Scientist: The target is Cx9C motif-containing protein 4, mitochondrial.

Its sequence is: MGISIDEAIKQDPPCYSKACAIQSCIQKNNFDESKCQDQIDALYACCAEFYRRKGRDAKSVSCPKPNLLDLKIKQRKEERENGGSGSSSREAKRR

The starting minibinder is: SARERRSLLKELAAVHRRERRRALRRAGGSSLDVRRVRKTFFELFARFGAAVAGQPVREMRRVIREVRRQ

Co-folded model of the target and the binder:
């Protein structure tokens, strides 16, 4: 939140402010990651656009590597569609 | 362990803030040393954010150790 993805990609490192927003949210929320999912999703969106524009060989220390990013975005989408049922531990067994 | 992750996040935040402040004090008025410290901790802070975004616990511990060495 705050700056656009267009502006964040121009940062050094790209998407730095989105990573900082996660850190700030974590500290504000007594280190409960579950309360910071919106900030984590914003980083994913920034990093996905960064790789789309610069290529999958591009690097930013603020971003997961492309394959991990893809996996996390897919997992997050499934969580939102399932309403966060808590059955996610069984996913690892299926793959 | 969600409890372990929460504990490491607390440790990361506290250690990063403390060690960055110490390093800046040691750099004093030297603009080159201040720039080096800011770059080092900037990169460590960004890696911390990425670790929160789904990295394994051992990467979080590795970042903590690197922060302490600064």
């Amino acid at each position: 939140m705050g700056i656009s993805i267009d502006e964040a990609i121009k940062q050094d490192p790209p998407c730095y402010s989105k990573a900082c927003a996660i850190q700030s949210c974590i500290q504000k929320n007594n280190f409960d990651e579950s309360k910071c999912q919106d900030q984590i999703d914003a980083l994913y969106a920034c990093c996905a656009e960064f790789y789309r524009r610069k290529g999958r060989d591009a690097k930013s220390v603020s971003c997961p590597k492309p394959n991990l990013l893809d996996l996390k975005i897919k997992q997050r989408k499934e969580e939102r569609e399932n309403g966060g049922s808590g059955s996610s531990s069984r996913e690892a067994k299926r793959r | 362990s969600a409890r372990e992750r929460r504990s490491l996040l607390k440790e990361l935040a506290a250690v990063h803030r403390r060690e960055r402040r110490r390093a800046l004090r040691r750099a004093g008025g030297s603009s080159l040393d201040v720039r080096r410290v800011r770059k080092t901790f900037f990169e460590l802070f960004a890696r911390f954010g990425a670790a929160v975004a789904g990295q394994p616990v051992r990467e979080m511990r590795r970042v903590i150790r690197e922060v302490r060495r600064q």

All structures and binding effects described here come from computational prediction rather than measurement.

What happens with phenylalanine in place of Gly49, in the binder's second helix?

Colleague: That variant comes out behind the starting design in the prediction. Gly49 only grazes the target's Ala19 and Ile22, and with phenylalanine the binder cannot be placed reliably on the target. A ring may not fit where the helices come so close, though there are no trustworthy new contacts to confirm it. The starting design remains the parent, the one on which substitutions are made.

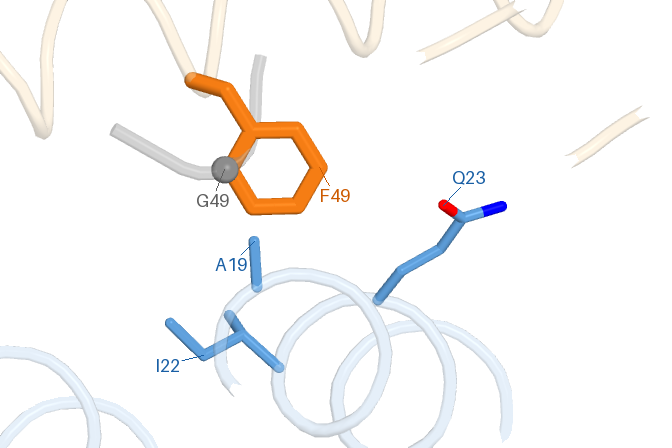
Phenylalanine in place of binder Gly49, with the old residue in gray, the new one in orange and the target's Ala19, Ile22 and Gln23 in blue. Here and below, any dashes link polar atoms that lie close in one sampled model; some don't hold up in repeat predictions, and the text doesn't count them.

Scientist: And leucine in place of Gly54, at the end of that helix?

Colleague: Predicted affinity is lower than the parent's. The glycine makes marginal contact with the target's Lys72, while the leucine variant has no dependable bound structure. Leucine might crowd the target or suit the helix end less well.

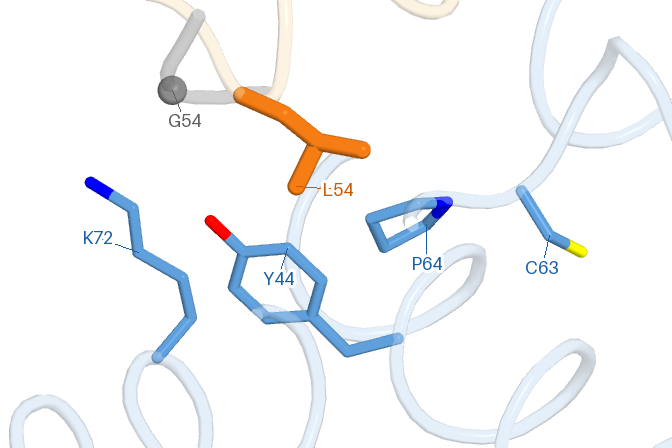
Leucine in place of binder Gly54, with the target's Tyr44, Cys63, Pro64 and Lys72.

Scientist: What about methionine in place of Arg47, also in the second helix?

Colleague: It is predicted to impair binding. Arg47 just brushes the target's Val61, and the variant's position on the target is uncertain. Methionine keeps a long side chain and removes the charge, but so faint a contact does not explain the loss.

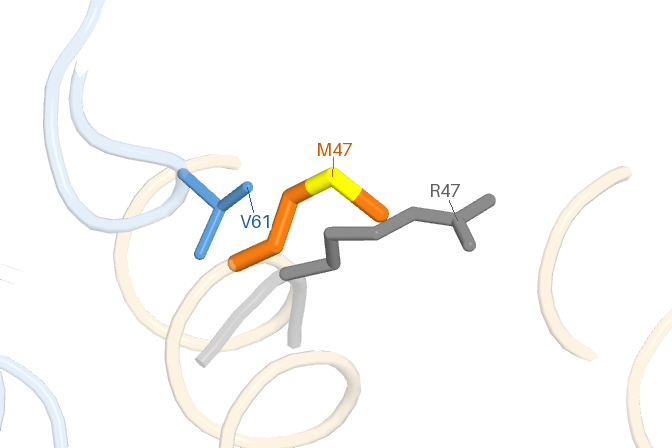
Methionine in place of binder Arg47, with the target's Val61.

Scientist: How does glycine in place of Phe42, earlier in the same helix, fare?

Colleague: It comes out far ahead in the prediction and becomes the new parent. Phe42 rests against the target's Tyr16, whereas glycine only skims Tyr16 and Cys20. Elsewhere, the binder's Arg6 gains a hydrogen bond to the backbone of the target's Asn30. Glycine usually destabilizes a helix, so something presumably outweighs that cost. Perhaps removing the ring lets the whole binder settle more comfortably.

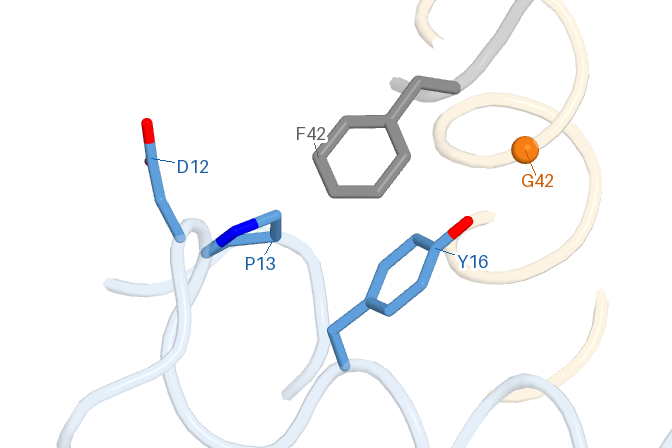
Glycine in place of binder Phe42, with the target's Asp12, Pro13 and Tyr16.

Scientist: With Gly42 carried forward, what does histidine in place of Phe45, one turn along, do?

Colleague: The variant scores below the parent in the prediction. Phe45 spreads across the target's Cys20, Gln23, Ser24 and Gln27, and histidine keeps only Gln23. The binder's Ala50 gains contact with the target's Cys63, but that apparently cannot make up for a smaller, more polar ring covering less of the target helix.

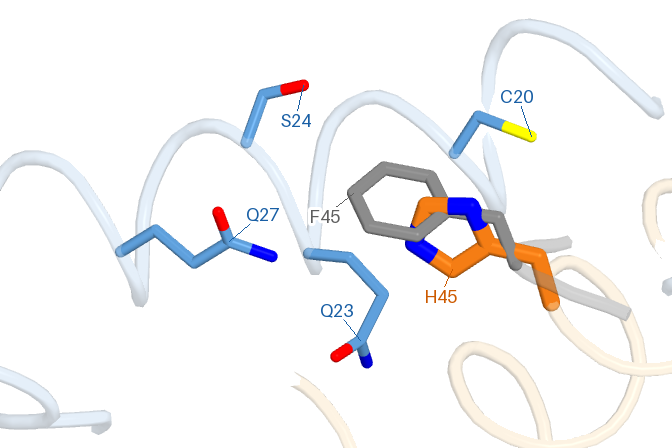
Histidine in place of binder Phe45, with the target's Cys20, Gln23, Ser24 and Gln27.

Scientist: Suppose the binder has lysine in place of Gly42.

Colleague: Then it is expected to be a much weaker binder. Where glycine hardly meets the target, lysine lies against Tyr16 and hydrogen-bonds to the backbone of Asp12. The binder's Ala46 and Ala50 gain contacts with the target's Ser62 and Cys63, respectively, but its Ala13 and Phe45 both lose the target's Gln27. Since phenylalanine and lysine both trail glycine, bulk here probably shifts the binder at the expense of contacts farther away.

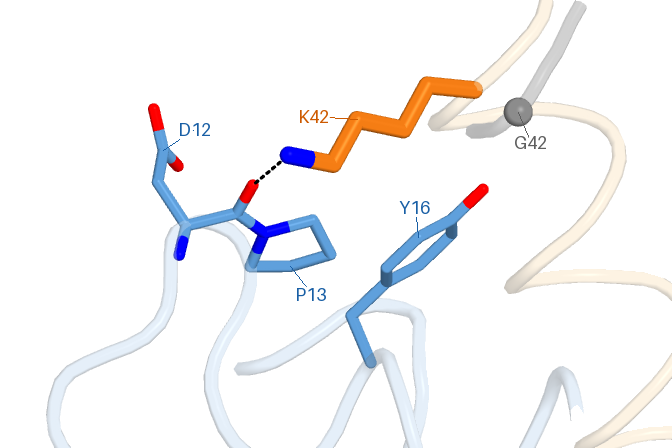
Lysine in place of binder Gly42, with the target's Asp12, Pro13 and Tyr16.

Scientist: What comes of arginine in place of Gly54?

Colleague: Predicted affinity is far lower. In this parent, the glycine lightly touches the target's Leu68 and Lys72. Arginine reaches the target's Pro64 and Leu68 and forms hydrogen bonds to the backbone at Val61 and Cys63. Those additions do not account for the result. Confining a long, charged side chain, or giving up glycine's backbone freedom at the helix end, may cost more than they return.

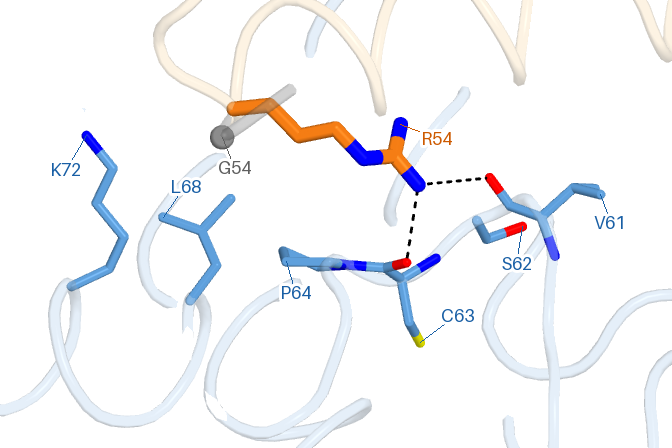
Arginine in place of binder Gly54, with the target's Val61, Ser62, Cys63, Pro64, Leu68 and Lys72.

Scientist: And aspartate in place of Ala50, in the second helix?

Colleague: That falls far behind the parent in the prediction. Ala50 sits against Ser62 in a target loop, and the variant yields no reliable arrangement of the complex. A plausible reading is that a site suited to a methyl group leaves a carboxylate short of room and of water.

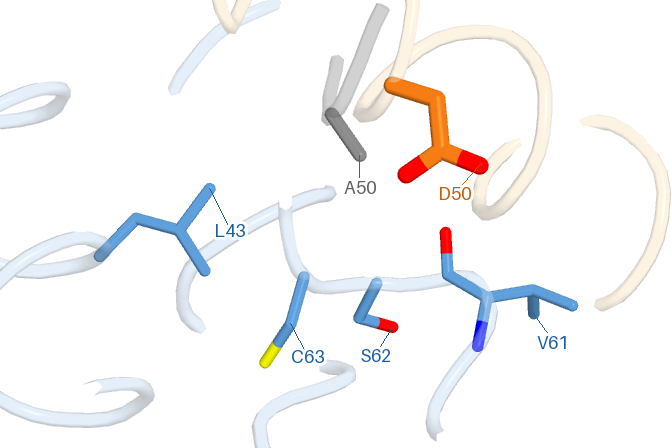
Aspartate in place of binder Ala50, laid onto the parent's pose, with the target's Leu43, Val61, Ser62 and Cys63.

Scientist: In the binder's first helix, what is the effect of glutamine in place of Arg5?

Colleague: The substitution is predicted to impair binding. Arginine's salt bridge with the target's Glu33 becomes a hydrogen bond from a neutral side chain. The binder's Leu9 also loses contact with Glu33, and its Arg6 loses the bond to the target's Asn30. The charge pair seems to help hold this end of the helix against the target in this parent.

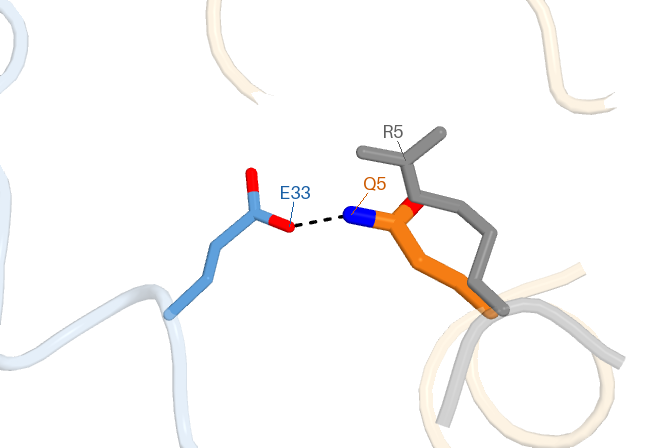
Glutamine in place of binder Arg5, with the target's Glu33.

Scientist: How about phenylalanine in place of Ala46, in the second helix?

Colleague: Its predicted affinity is much lower than the parent's. Alanine contacts the target's Tyr16, and the ring adds Pro13 and Val61, while the binder's Val52 picks up the target's Ile40. However, the binder's Leu9, Ala13 and Phe45 lose the target's Ile26, Gln27 and Cys20, respectively. The ring may act as a wedge, gaining local contact while prying the binder off the target helix.

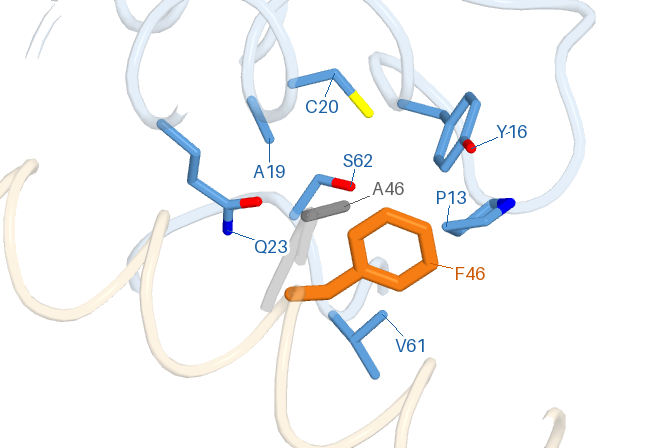
Phenylalanine in place of binder Ala46, with target residues including Pro13, Tyr16, Cys20 and Val61.

Scientist: What does serine in place of Lys39, earlier in that helix, do?

Colleague: It makes for a weaker binder in the prediction. Lys39 forms a salt bridge with Asp12 in a target loop, while serine has no lasting contact with the target. It probably lacks both the reach and the charge that this pairing needs.

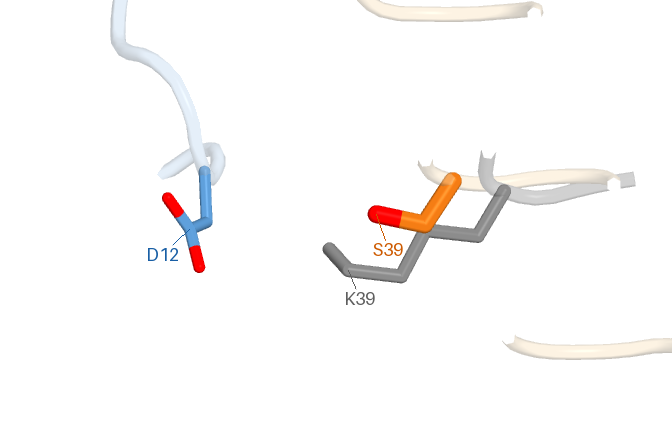
Serine in place of binder Lys39, with the target's Asp12.

Scientist: And isoleucine in place of Gly54?

Colleague: The prediction puts it behind the parent. Isoleucine nestles against the target's Pro64 and Leu68, where glycine only brushes Leu68 and Lys72. As with arginine, added contact brings no benefit. Together with leucine, this suggests that glycine's small size or backbone flexibility matters more here.

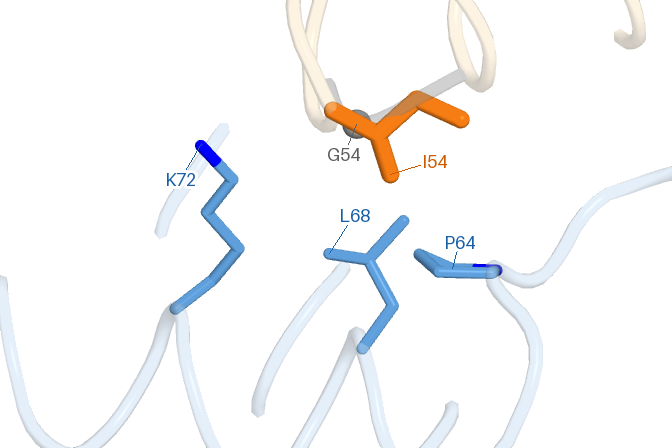
Isoleucine in place of binder Gly54, with the target's Pro64, Leu68 and Lys72.

Scientist: What happens with aspartate in place of Phe48, in the second helix?

Colleague: It is predicted to impair binding severely. Phe48 lies against the target's Gln23, which aspartate scarcely reaches, and the binder's Ala13 loses the target's Gln27. Although glutamine is polar, its methylenes and flat amide offer a good surface for a ring. A short, charged side chain likely covers that surface poorly.

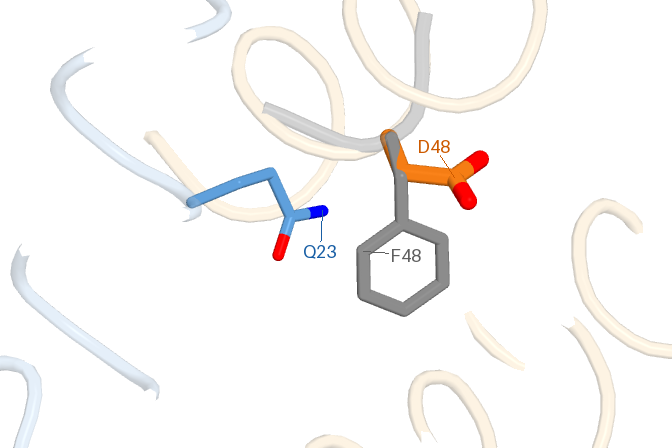
Aspartate in place of binder Phe48, with the target's Gln23.

Scientist: How does proline in place of Leu9, in the first helix, compare?

Colleague: Predicted affinity is higher, so this variant, with Pro9 and Gly42, becomes the parent. Leucine's contacts with the target's Ile26, Phe31 and Glu33 give way to a hydrogen bond between the proline backbone and the target's Gln23. The binder also loses Arg5's salt bridge to the target's Glu33 and Arg6's bond to the target's Asn30. Proline tends to bend or fray a helix, which might reseat this segment, but the contacts alone do not explain the gain.

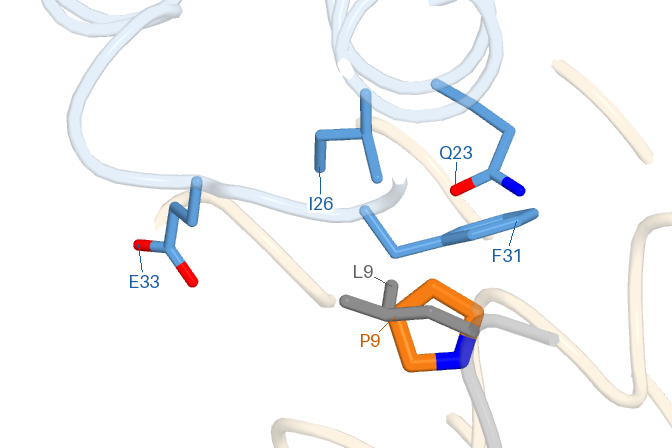
Proline in place of binder Leu9, with the target's Gln23, Ile26, Phe31 and Glu33.

Scientist: On that parent, what about alanine in place of Arg47?

Colleague: It scores far below the parent in the prediction. Arginine's slight contact with the target's Val61 disappears, and the binder's Pro9 and Leu12 both let go of the target's Gln23. In exchange, Pro9 meets the target's Phe31, the binder's Gly42 backbone bonds to the target's Tyr16, and the binder's Glu43 no longer sits near the like-charged target Asp12. With methionine also unfavorable, arginine may help set the binder's shape or orientation.

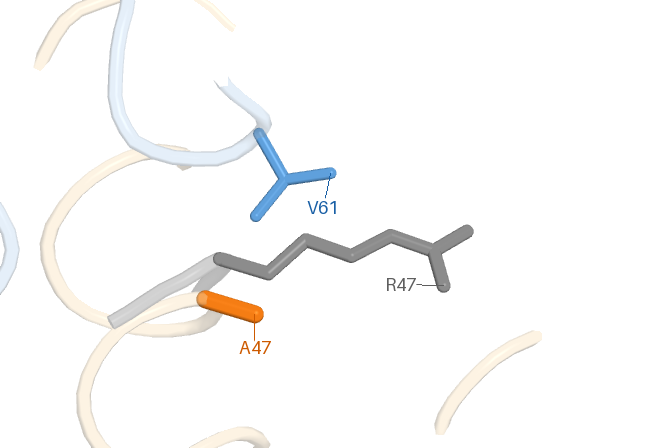
Alanine in place of binder Arg47, with the target's Val61.

Scientist: What is the result with alanine in place of Gly54?

Colleague: A much weaker binder is expected. Glycine still grazes the target's Leu68 and Lys72, and the alanine variant cannot be positioned with confidence. Even a methyl group is unfavorable, as are leucine, arginine and isoleucine on earlier parents. The helix end may need a backbone conformation that only glycine adopts easily.

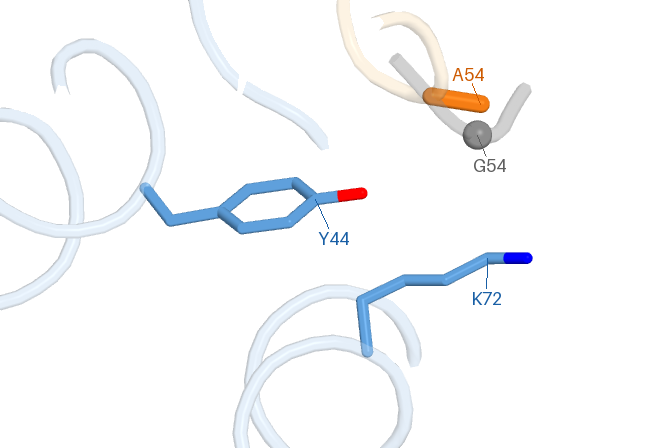
Alanine in place of binder Gly54, laid onto the parent's pose, with the target's Tyr44 and Lys72.

Scientist: And next door, glycine in place of Ala53?

Colleague: Predicted affinity drops sharply. Ala53 both leans on the target's Tyr44 and hydrogen-bonds to it through the backbone. Glycine could in principle keep that bond, but the variant has no convincing bound structure. The methyl group probably provides a close fit and steadies the last helical turn.

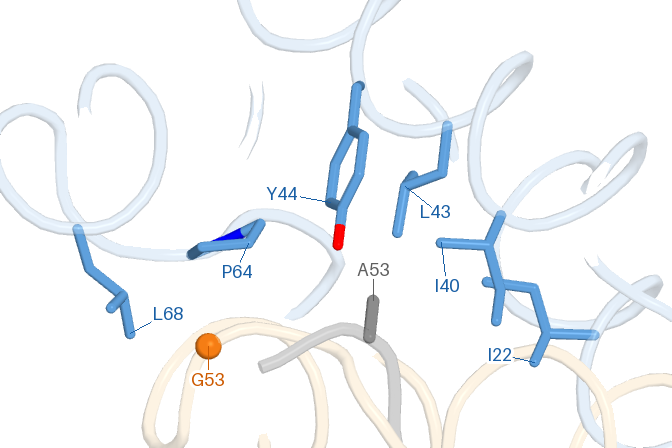
Glycine in place of binder Ala53, laid onto the parent's pose, with target residues including Ile22, Ile40, Leu43 and Tyr44.

Scientist: What does phenylalanine in place of Leu12, in the binder's first helix, do?

Colleague: It comes out about level in the prediction, so the parent keeps leucine. Both side chains rest on the target's Gln23. There appears to be room for the ring, but it finds no additional partner.

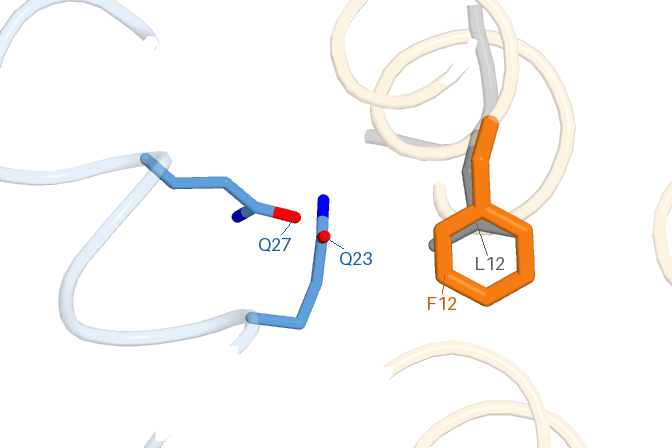
Phenylalanine in place of binder Leu12, with the target's Gln23 and Gln27.

Scientist: How about aspartate in place of Pro56, in the loop after the second helix?

Colleague: It is predicted to improve binding, and the substitution is kept. Proline has no consistent contact with the target, and aspartate only skims the target's Leu68. The neighboring binder residue, Gln55, now lies against the target's Lys72 and hydrogen-bonds to it. The benefit may be indirect, with a less constrained loop letting Gln55 reach its partner.

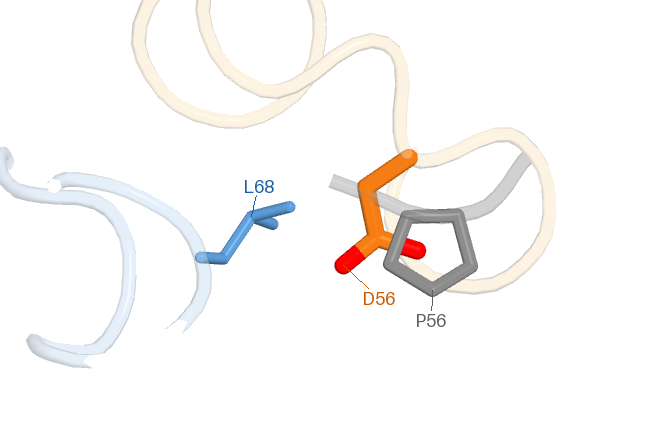
Aspartate in place of binder Pro56, with the target's Leu68.

Scientist: Which design ranks highest overall?

Colleague: The one with proline in place of Leu9, glycine in place of Phe42 and aspartate in place of Pro56. Its predicted affinity is far higher than the starting design's, and its interface is modelled with confidence.

Its sequence is: SARERRSLPKELAAVHRRERRRALRRAGGSSLDVRRVRKTFGELFARFGAAVAGQDVREMRRVIREVRRQ

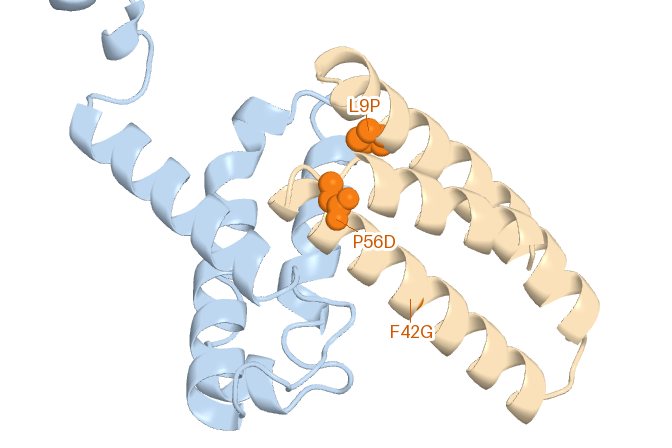
The whole final complex, with the target in pale blue, the binder in pale orange and the side chains that differ from the start as orange spheres.

Scientist: What does this target want from a binder?

Colleague: The predictions favor a closely fitting second helix. The binder's aromatic Phe45 and Phe48 cover the target helix around Gln23, and its small Ala46, Ala50 and Ala53 fit against the target's Tyr16, Ser62 and Tyr44, respectively. Glycine is preferred at binder positions 42 and 54, a long positive side chain at 39 to pair with the target's Asp12, and arginine at 47, for less clear reasons. The binder's Val52 adds hydrophobic contact with the target's Ile22 and Ile26, though no variant tests it.

Outside that helix, they favor proline over leucine at binder position 9, either leucine or phenylalanine at 12, and aspartate over proline at 56, with Gln55 reaching the target's Lys72. They argue against bulk at binder positions 42 and 46, aspartate at 48 or 50, a smaller polar ring at 45, removing the methyl at 53 and replacing the glycine at 54, even when the new side chain makes more contacts of its own.